# A nanobody against a helical DUF309 protein

A tryptophan stood out on the target's surface, a broad indole ring able both to pack against a partner and to donate a hydrogen bond. It belonged to a DUF309 domain-containing protein from Nautiliaceae, possibly represented here by just one domain. The binder was a 116-residue nanobody.

Target sequence: MNEFEKYKQYIINGQYFEAHEVLEEVWQELRKTDDEIQWAYKGLINAAVAMELKKRKRKEEVYKMVWGNFEKYRKFYELSEEIKKTAEFAEKYKPF

Starting nanobody: QVQLVESGGGLVRTGGSLRLSCAASGSLVVIDIAKWYRQAPGLQREWIATILFSGRVRYASSVEGRFTGSRENEETVYLYLNNLEPEDTAVYYCEVQIFQDNGDYWGQGTQVTVSS

Structure prediction before any mutation:
């Protein structure tokens, strides 16, 4: 099961911290490069973190701001069909 | 802009304790990973602890058992320094990655001096 399949499964299970973690591991290597796909990973990570912050009952302004970063990187989700579908999935879980 | 402020350093006797603080200032910052480093005069900077988003902490063997890292909240982490020895004298730095971007942010450092 690849990292995007794991991400979606974790989100379905309400395990938003784990969802961000599987993409974080890949992003940590991507951020060392000039590959713009790193921003797509960052966006999906922020979606999961926003869900987690709401689950942790943090202030709405905080997780709204983090979700805003998911929206900020939207153009990068077109870099692959798999990422695009993963972002469409994450949108269904917007925490506000 | 995100700014990091380390604090809590100072002069302490051998066997003493200090609590270092690393706080991210700026609008609505969320720390992903925080790392503590130290640098003694004339030496290379040494990694000493990593505090993950979960609050889990990994330590360098040189400080394990004496130092404890923790996460206070989304913007602040601590490093508790116990049973300090003169060899722990250094400037202590935190480096953070935040969820808002792909940057690494460093504080200016806080001096820890351990006297005999």
């Amino acid at each position: 099961m690849n990292e995007f399949e794991k991400y979606k499964q974790y989100i379905i299970n309400g395990q938003y911290f784990e969802a961000h973690e599987v993409l974080e591991e890949v992003w940590q290597e991507l951020r060392k490069t000039d590959d713009e796909i790193q921003w797509a990973y960052k966006g999906l990570i922020n979606a999961a973190v926003a869900m987690e912050l709401k689950k942790r009952k943090r202030k709405e302004e905080v997780y709204k701001m983090v979700w805003g970063n998911f929206e900020k990187y939207r153009k990068f989700y077109e870099l692959s069909e798999e990422i695009k579908k993963t972002a469409e999935f994450a949108e269904k879980y917007k925490p506000f | 802009q995100v700014q990091l402020v380390e604090s809590g350093g100072g002069l302490v006797r051998t066997g003493g304790s200090l609590r270092l603080s690393c706080a991210a200032s700026g609008s609505l910052v969320v720390i992903d990973i925080a790392k503590w480093y130290r640098q003694a005069p004339g030496l290379q900077r040494e990694w000493i602890a990593t505090i993950l988003f979960s609050g889990r902490v990994r330590y360098a063997s040189s400080v394990e058992g004496r130092f404890t890292g923790s996460r206070e909240n989304e913007e602040t982490v601590y490093l508790y320094l116990n049973n300090l020895e003169p060899e722990d004298t250094a400037v202590y730095y935190c480096e953070v990655q935040i969820f808002q971007d792909n940057g690494d942010y460093w504080g200016q450092g806080t001096q820890v001096t351990v006297s005999s």

Numbering ran sequentially along each chain, without an antibody scheme. All structures were models, and every effect on binding was a prediction from scoring them, never a measurement.

That tryptophan, Trp27, lay in a mostly helical site. The nanobody's CDR3 loop reached it and the neighboring Arg31, Lys42 and Asn46, while CDR2 covered the target's Phe17 and CDR1 met its Met65. Each mutant carried swaps in the nanobody and was compared with the reference, the best design up to that point.

## 1. Leu28Gly

Leu28Gly in CDR1 was predicted to improve binding. Leucine had rested against the target's Glu61 and Met65, whereas glycine only grazed Met65, and the binder's Gln100 also lost that methionine. However, the binder's Phe53 gained packing on the target's Glu52 and Leu53 and a backbone hydrogen bond to Arg56. Removing a side chain may have let CDR2 settle closer. This mutant became the reference.

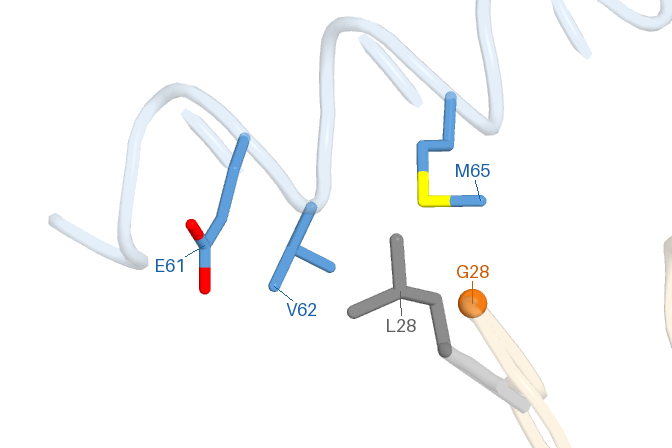
Leu28Gly beside Glu61, Val62 and Met65, with the old side chain gray, the new one orange and target residues blue. Only one of the repeated predictions is pictured each time, with dashes for its possible hydrogen bonds; the text goes by what most predictions agree on, which may be fewer bonds.

## 2. Phe99Leu + Gln100Glu

The CDR3 pair Phe99Leu + Gln100Glu scored about level with the reference and was not kept. Leucine retained the target's Val49 and a backbone hydrogen bond to Asn46, but traded His20 and Ile45 for Val66. Glutamate preserved the backbone bonds to the target's Lys72 and Tyr73. The binder's Asp32 gained a hydrogen bond to His20 while its Phe53 lost the recently acquired contacts, so gains and losses may have cancelled.

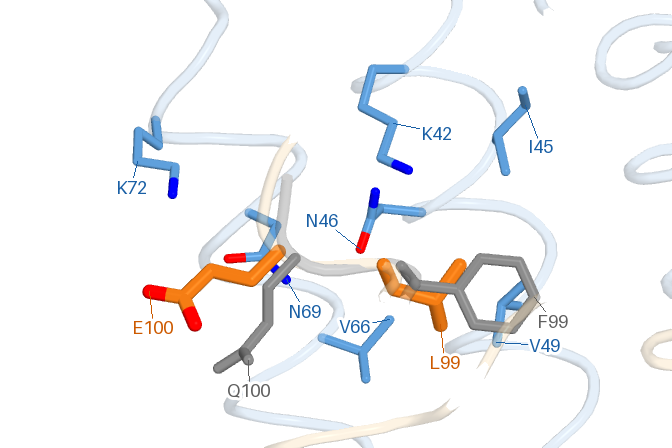
Phe99Leu + Gln100Glu with the target's Lys42, Ile45, Asn46, Val49, Val66, Asn69 and Lys72.

## 3. Asp101Gln + Asn102Gly

Asp101Gln + Asn102Gly, also in CDR3, underperformed badly in silico, and no reliable pose emerged. Asp101 had made a backbone hydrogen bond to the target's Lys42. Asn102 had packed against Trp27 and Trp39 and hydrogen-bonded to Trp27, Gln38 and, through the backbone, Arg31. Glycine may have left the target's tryptophans uncovered and loosened the loop, although neither swap was isolated.

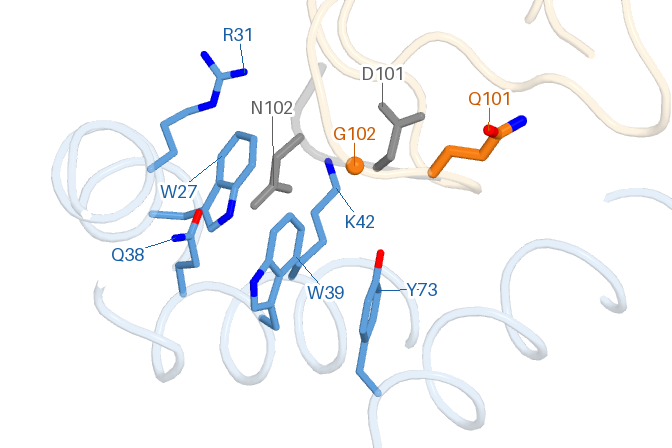
Asp101Gln + Asn102Gly near the target's Trp27, Arg31, Gln38, Trp39, Lys42 and Tyr73.

## 4. Asp32Lys + Gln97Lys

With Asp32Lys + Gln97Lys, the mutant was far inferior by the score and could not be placed with confidence. In CDR1, Asp32 had sat close to the target's like-charged Glu24; in CDR3, Gln97 had hydrogen-bonded to the target's Gln28. Any benefit of charge reversal was perhaps outweighed by fitting two long cations near the target's Arg31.

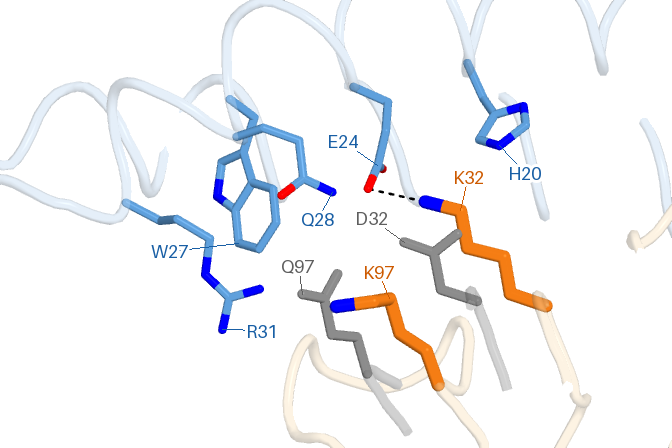
Asp32Lys + Gln97Lys facing the target's His20, Glu24, Trp27, Gln28 and Arg31.

## 5. Phe53Trp + Asn102Ala

Phe53Trp + Asn102Ala outperformed the reference in silico and replaced it. In CDR2, tryptophan covered the same target residues as phenylalanine (Phe17, His20, Val49, Glu52, Leu53 and Arg56), though without the backbone bond to Arg56. Alanine gave up the hydrogen bonds to the target's Trp27 and Gln38 but kept the packing on both tryptophans and the backbone bond to Arg31. A broader ring and a small nonpolar group plausibly suited these surfaces, but their contributions could not be separated.

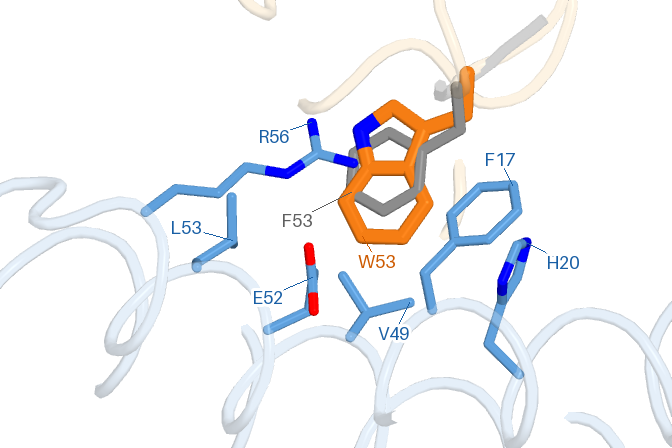
Phe53Trp among the target's Phe17, His20, Val49, Glu52, Leu53 and Arg56.

## 6. Ser27Asp + Gly103Asp

Ser27Asp + Gly103Asp was predicted to impair binding. In CDR1, aspartate pressed against the target's Met65, a poor partner for a charge, which serine had only brushed. In CDR3, Asp103 remained as marginal to the target's Arg31 as glycine had been. The binder's Gln100 lost its backbone bonds to Lys72 and Tyr73, suggesting a disturbed loop.

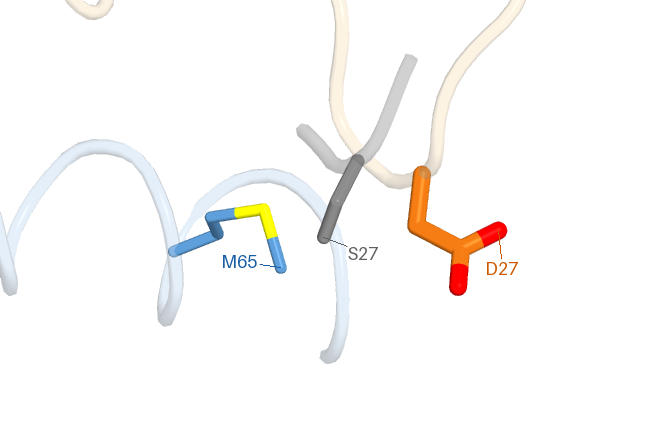
Ser27Asp next to the target's Met65.

## 7. Trp53Glu + Ser54Ile

The CDR2 swaps Trp53Glu + Ser54Ile made the design much inferior by the score, with no dependable pose. Trp53 had spanned its broad patch, and Ser54 had leaned on the target's Phe17. Glutamate probably matched poorly, bringing less surface and a negative charge to nonpolar residues bordered by the target's Glu52.

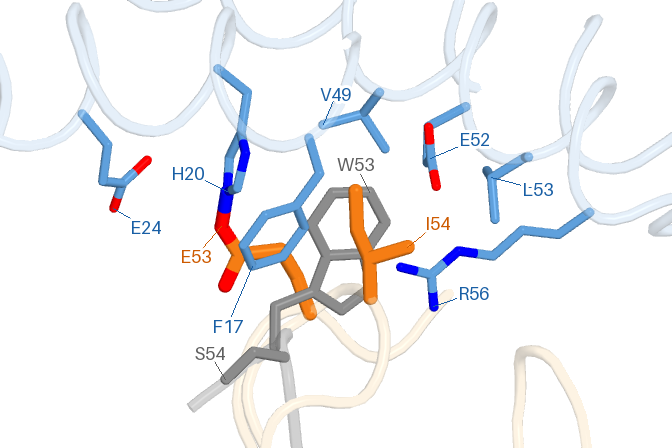
Trp53Glu + Ser54Ile with the target's Phe17, His20, Glu24, Val49, Glu52, Leu53 and Arg56.

## 8. Gln100Val

Gln100Val left predicted binding essentially unchanged and was set aside. Glutamine had packed on the target's Asn69 and made backbone bonds to Lys72 and Tyr73. Valine instead lay against the nonpolar Met65 and Val66, with a backbone bond to Asn69. The binder's Ser27, Val30 and Ile33 gained packing, while its Glu74 lost the target's Leu53 and its Ile98 lost a backbone bond to Lys42. The two arrangements appeared comparable.

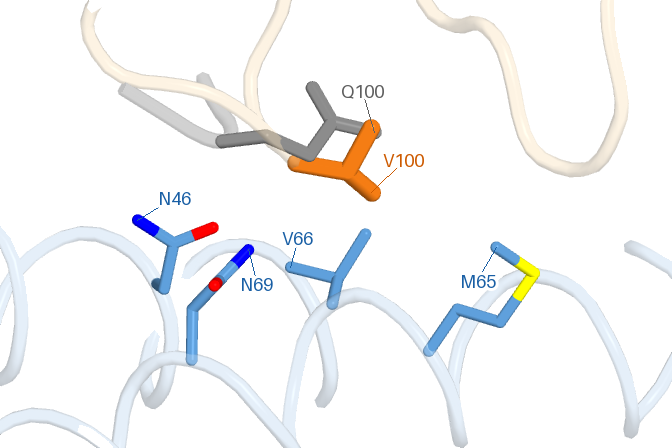
Gln100Val near the target's Asn46, Met65, Val66 and Asn69.

## 9. Asp101Met + Ala102Asp

Asp101Met + Ala102Asp performed about as well as the reference in silico, without displacing it. Methionine kept the backbone bond to the target's Lys42, an interaction needing no particular side chain. Asp102 stayed on Trp39 but left Trp27 and Arg31, forming a salt bridge with Lys72 and a hydrogen bond with Tyr73. The binder's Gln100 lost its bonds to those same two target residues, which may have offset the gain.

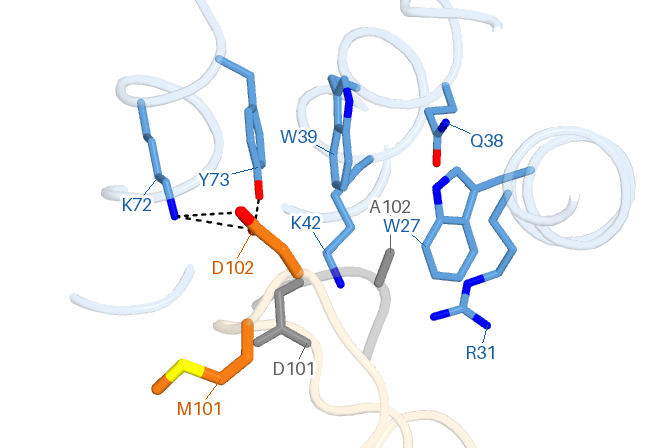
Asp101Met + Ala102Asp with the target's Trp27, Arg31, Gln38, Trp39, Lys42, Lys72 and Tyr73.

## 10. Ser54Ile

Ser54Ile alone made no clear difference to the score and was not adopted. Isoleucine kept the target's Phe17 and reached Arg56, but the binder's Trp53 lost that arginine in exchange. This tolerance pointed to Trp53Glu as the likely cause of the decline in mutant 7.

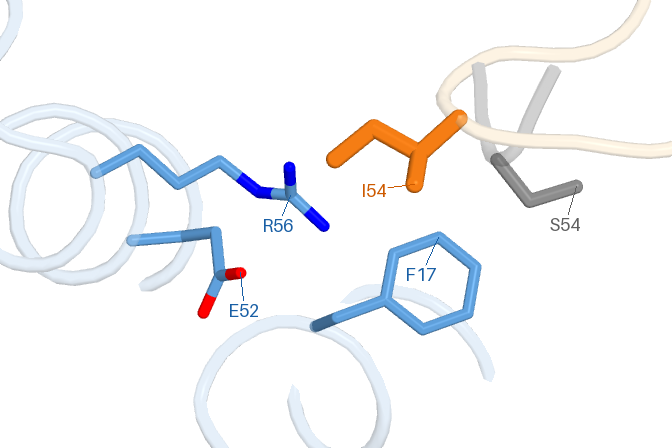
Ser54Ile beside the target's Phe17, Glu52 and Arg56.

## 11. Ser54Phe + Phe99Pro

Ser54Phe + Phe99Pro underperformed in silico and adopted a different pose. Phe54 spread from the target's Phe17 across the patch that the binder's Trp53 had occupied. Phe99 had packed on the target's His20, Ile45 and Val49, with backbone bonds to Lys42 and Asn46; proline lost all of these and lay on Met65 and Val66. Either a competing ring or proline's rigid backbone, which lacks an amide hydrogen, could have driven the shift.

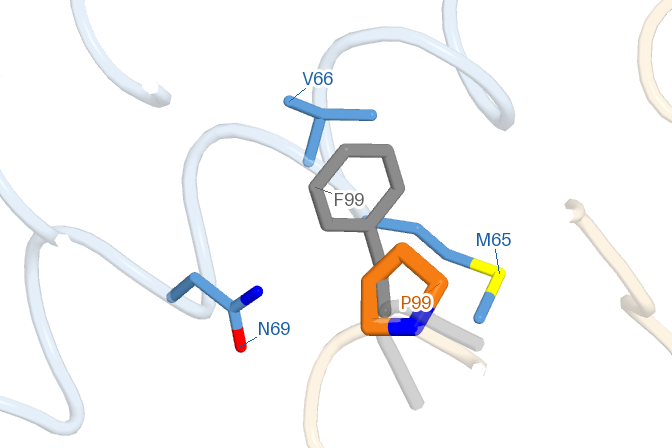
Phe99Pro with the target's Met65, Val66 and Asn69, the old binder overlaid on the new pose.

## 12. Asp32Asn + Gly103Pro

Asp32Asn + Gly103Pro proved inferior by the score. Asparagine replaced the like-charge encounter with the target's Glu24 by a hydrogen bond, and proline, like glycine, scarcely met Arg31. However, the binder's Gln100 lost its backbone bond to Lys72, and its Glu74 lost the target's Leu53. Proline may have strained CDR3, but the pairing left the cause open.

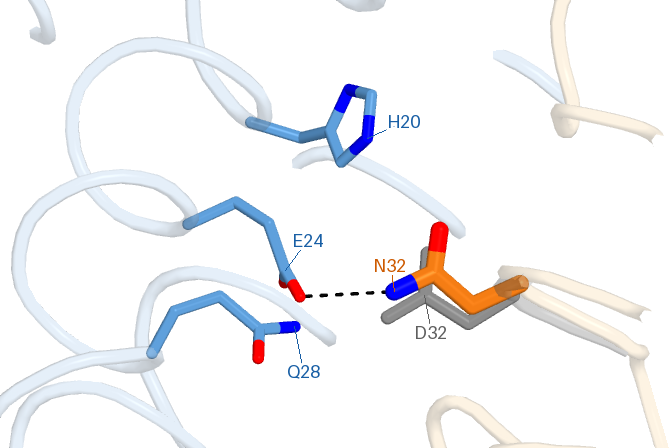
Asp32Asn facing the target's His20, Glu24 and Gln28.

## 13. Gly103Asp

On its own, Gly103Asp was predicted to impair binding. Both residues only skimmed the target's Arg31, and no salt bridge formed, so the contacts did not explain the decline. This swap could nevertheless have accounted for the result of mutant 6.

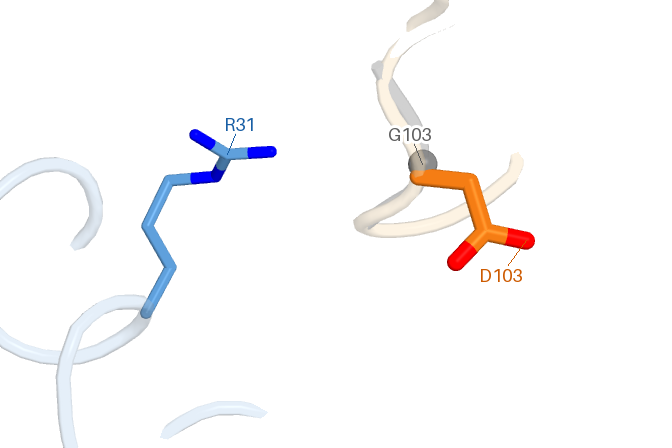
Gly103Asp near the target's Arg31.

## 14. Ser27Leu + Ile33Tyr

The CDR1 pair Ser27Leu + Ile33Tyr underperformed by a wide margin in silico. Leucine packed on the target's Met65 more fully than serine had. Isoleucine had just reached the target's Gln28, and tyrosine made only glancing contact with it and Glu24. These modest changes offered no clear reason for so large a drop.

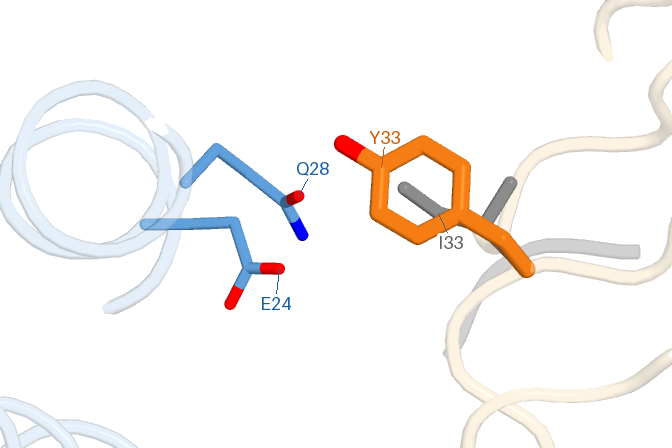
Ile33Tyr beside the target's Glu24 and Gln28.

## 15. Asp32Thr + Phe99Trp

Asp32Thr + Phe99Trp was predicted to impair binding severely, and modeling yielded no trustworthy pose. Threonine removed the charge near the target's Glu24, while tryptophan enlarged a ring already fitted against His20, Ile45 and Val49. Crowding there was plausible, though either swap might have been responsible.

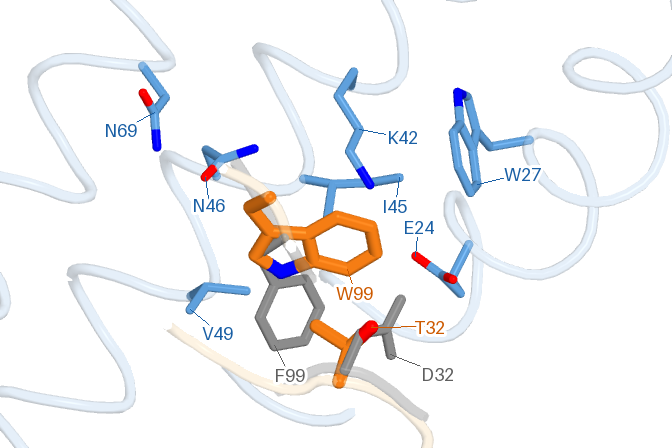
Asp32Thr + Phe99Trp overlaid on the earlier design's pose, with the target's Glu24, Trp27, Lys42, Ile45, Asn46, Val49 and Asn69.

## 16. Asp32Tyr

The single swap Asp32Tyr was far inferior by the score. Tyrosine packed against the target's Glu24 where aspartate had presented a like charge, and the binder's Gln100 lost its backbone bond to Lys72. Relieving the apparent repulsion was not enough, perhaps because aspartate's compact shape or its role within the nanobody mattered more.

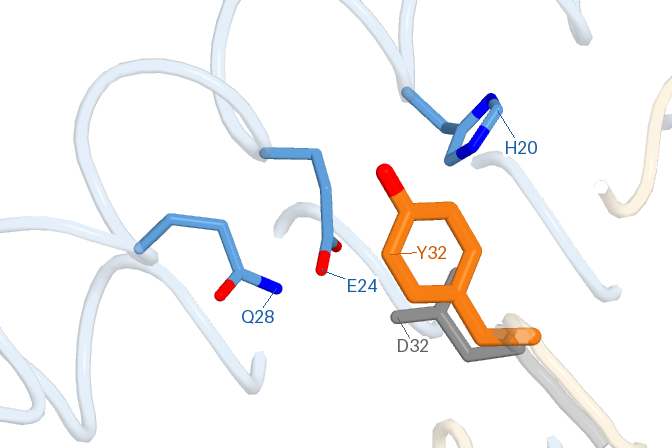
Asp32Tyr with the target's His20, Glu24 and Gln28.

## 17. Gln97Tyr + Ala102Leu

Gln97Tyr + Ala102Leu greatly underperformed in silico, leaving no credible pose. Gln97 had hydrogen-bonded to the target's Gln28, and Ala102 had nestled against Trp27 and Trp39 with a backbone bond to Arg31. Both replacements added nonpolar bulk, which this stretch of CDR3 may have been unable to accommodate.

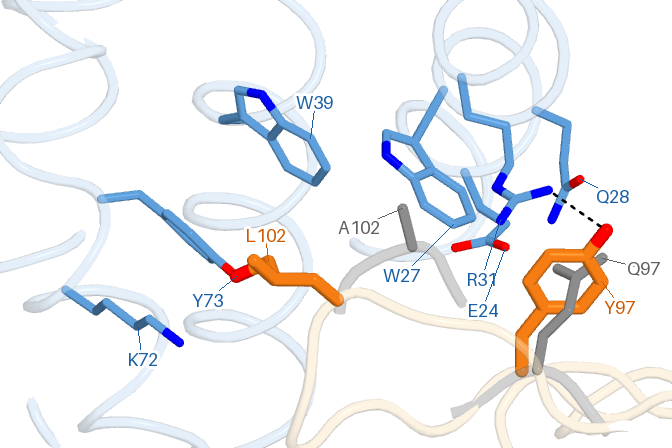
Gln97Tyr + Ala102Leu among the target's Glu24, Trp27, Gln28, Arg31, Trp39, Lys72 and Tyr73.

## 18. Ser54Gly + Gly103Asn

Ser54Gly + Gly103Asn was superior by the score and became the reference. Glycine gave up serine's packing on the target's Phe17, only brushing it and Arg56, and the binder's Trp53 lost Arg56. Asn103 stayed at the fringe of the target's Arg31. The contacts did not account for the gain; a more comfortable loop conformation, from either swap, was one possibility.

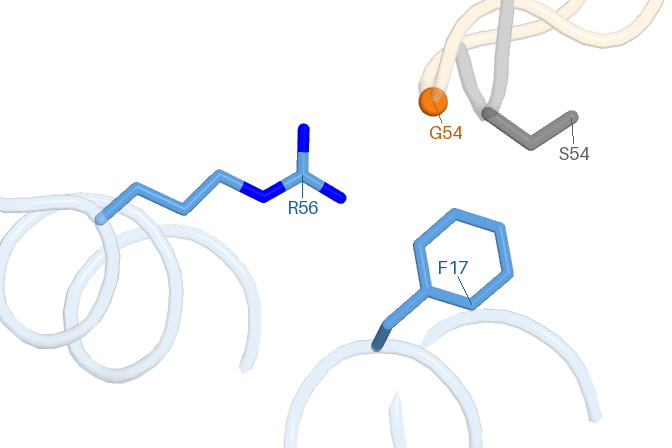
Ser54Gly near the target's Phe17 and Arg56.

## What the target favored

The best design overall carried Leu28Gly + Phe53Trp + Ser54Gly + Asn102Ala + Gly103Asn. It had a confidently modeled interface and was predicted to bind far better than the starting nanobody.

Final nanobody: QVQLVESGGGLVRTGGSLRLSCAASGSGVVIDIAKWYRQAPGLQREWIATILWGGRVRYASSVEGRFTGSRENEETVYLYLNNLEPEDTAVYYCEVQIFQDANDYWGQGTQVTVSS

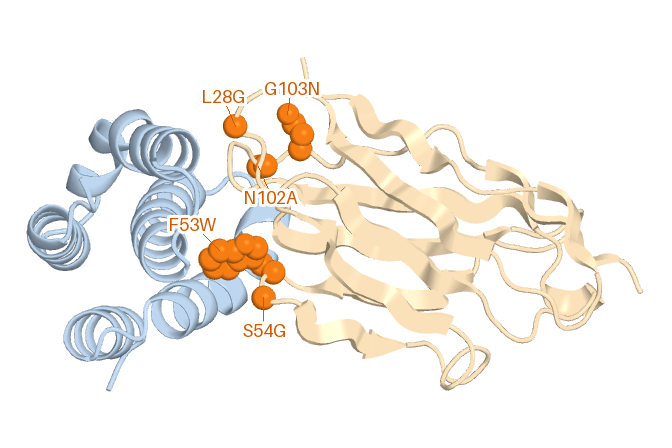
The final complex, with the target pale blue, the binder pale orange and side chains that differ from the start as orange spheres.

The predictions favored two aromatic anchors on the binder: Trp53 across the target's Phe17, His20, Val49, Glu52 and Leu53, and Phe99 against His20, Ile45 and Val49. Leucine at 99 was tolerated in one pairing. Binder residues 98 to 102 supplied backbone hydrogen bonds to the target's Arg31, Lys42, Asn46, Lys72 and Tyr73, with latitude in the side chains at 100 and 101. Compact alanine at 102 suited the target's two tryptophans.

Around this core, the binder's Gln97 hydrogen-bonded to Gln28, while its Asp104 and framework Glu74 formed salt bridges with Arg31 and Arg58, respectively. At the binder's edges, the predictions favored glycine at 28 and, as a pair, glycine at 54 with asparagine at 103.

They argued against tyrosine at binder position 32, aspartate at 103 and, by inference, glutamate at 53. Evidence from paired swaps also urged caution with proline in CDR3 and added bulk at 33, 97, 99 or 102. Every mutant that replaced the binder's Asp32 fared worse, so the predictions favored keeping it despite the like charge nearby.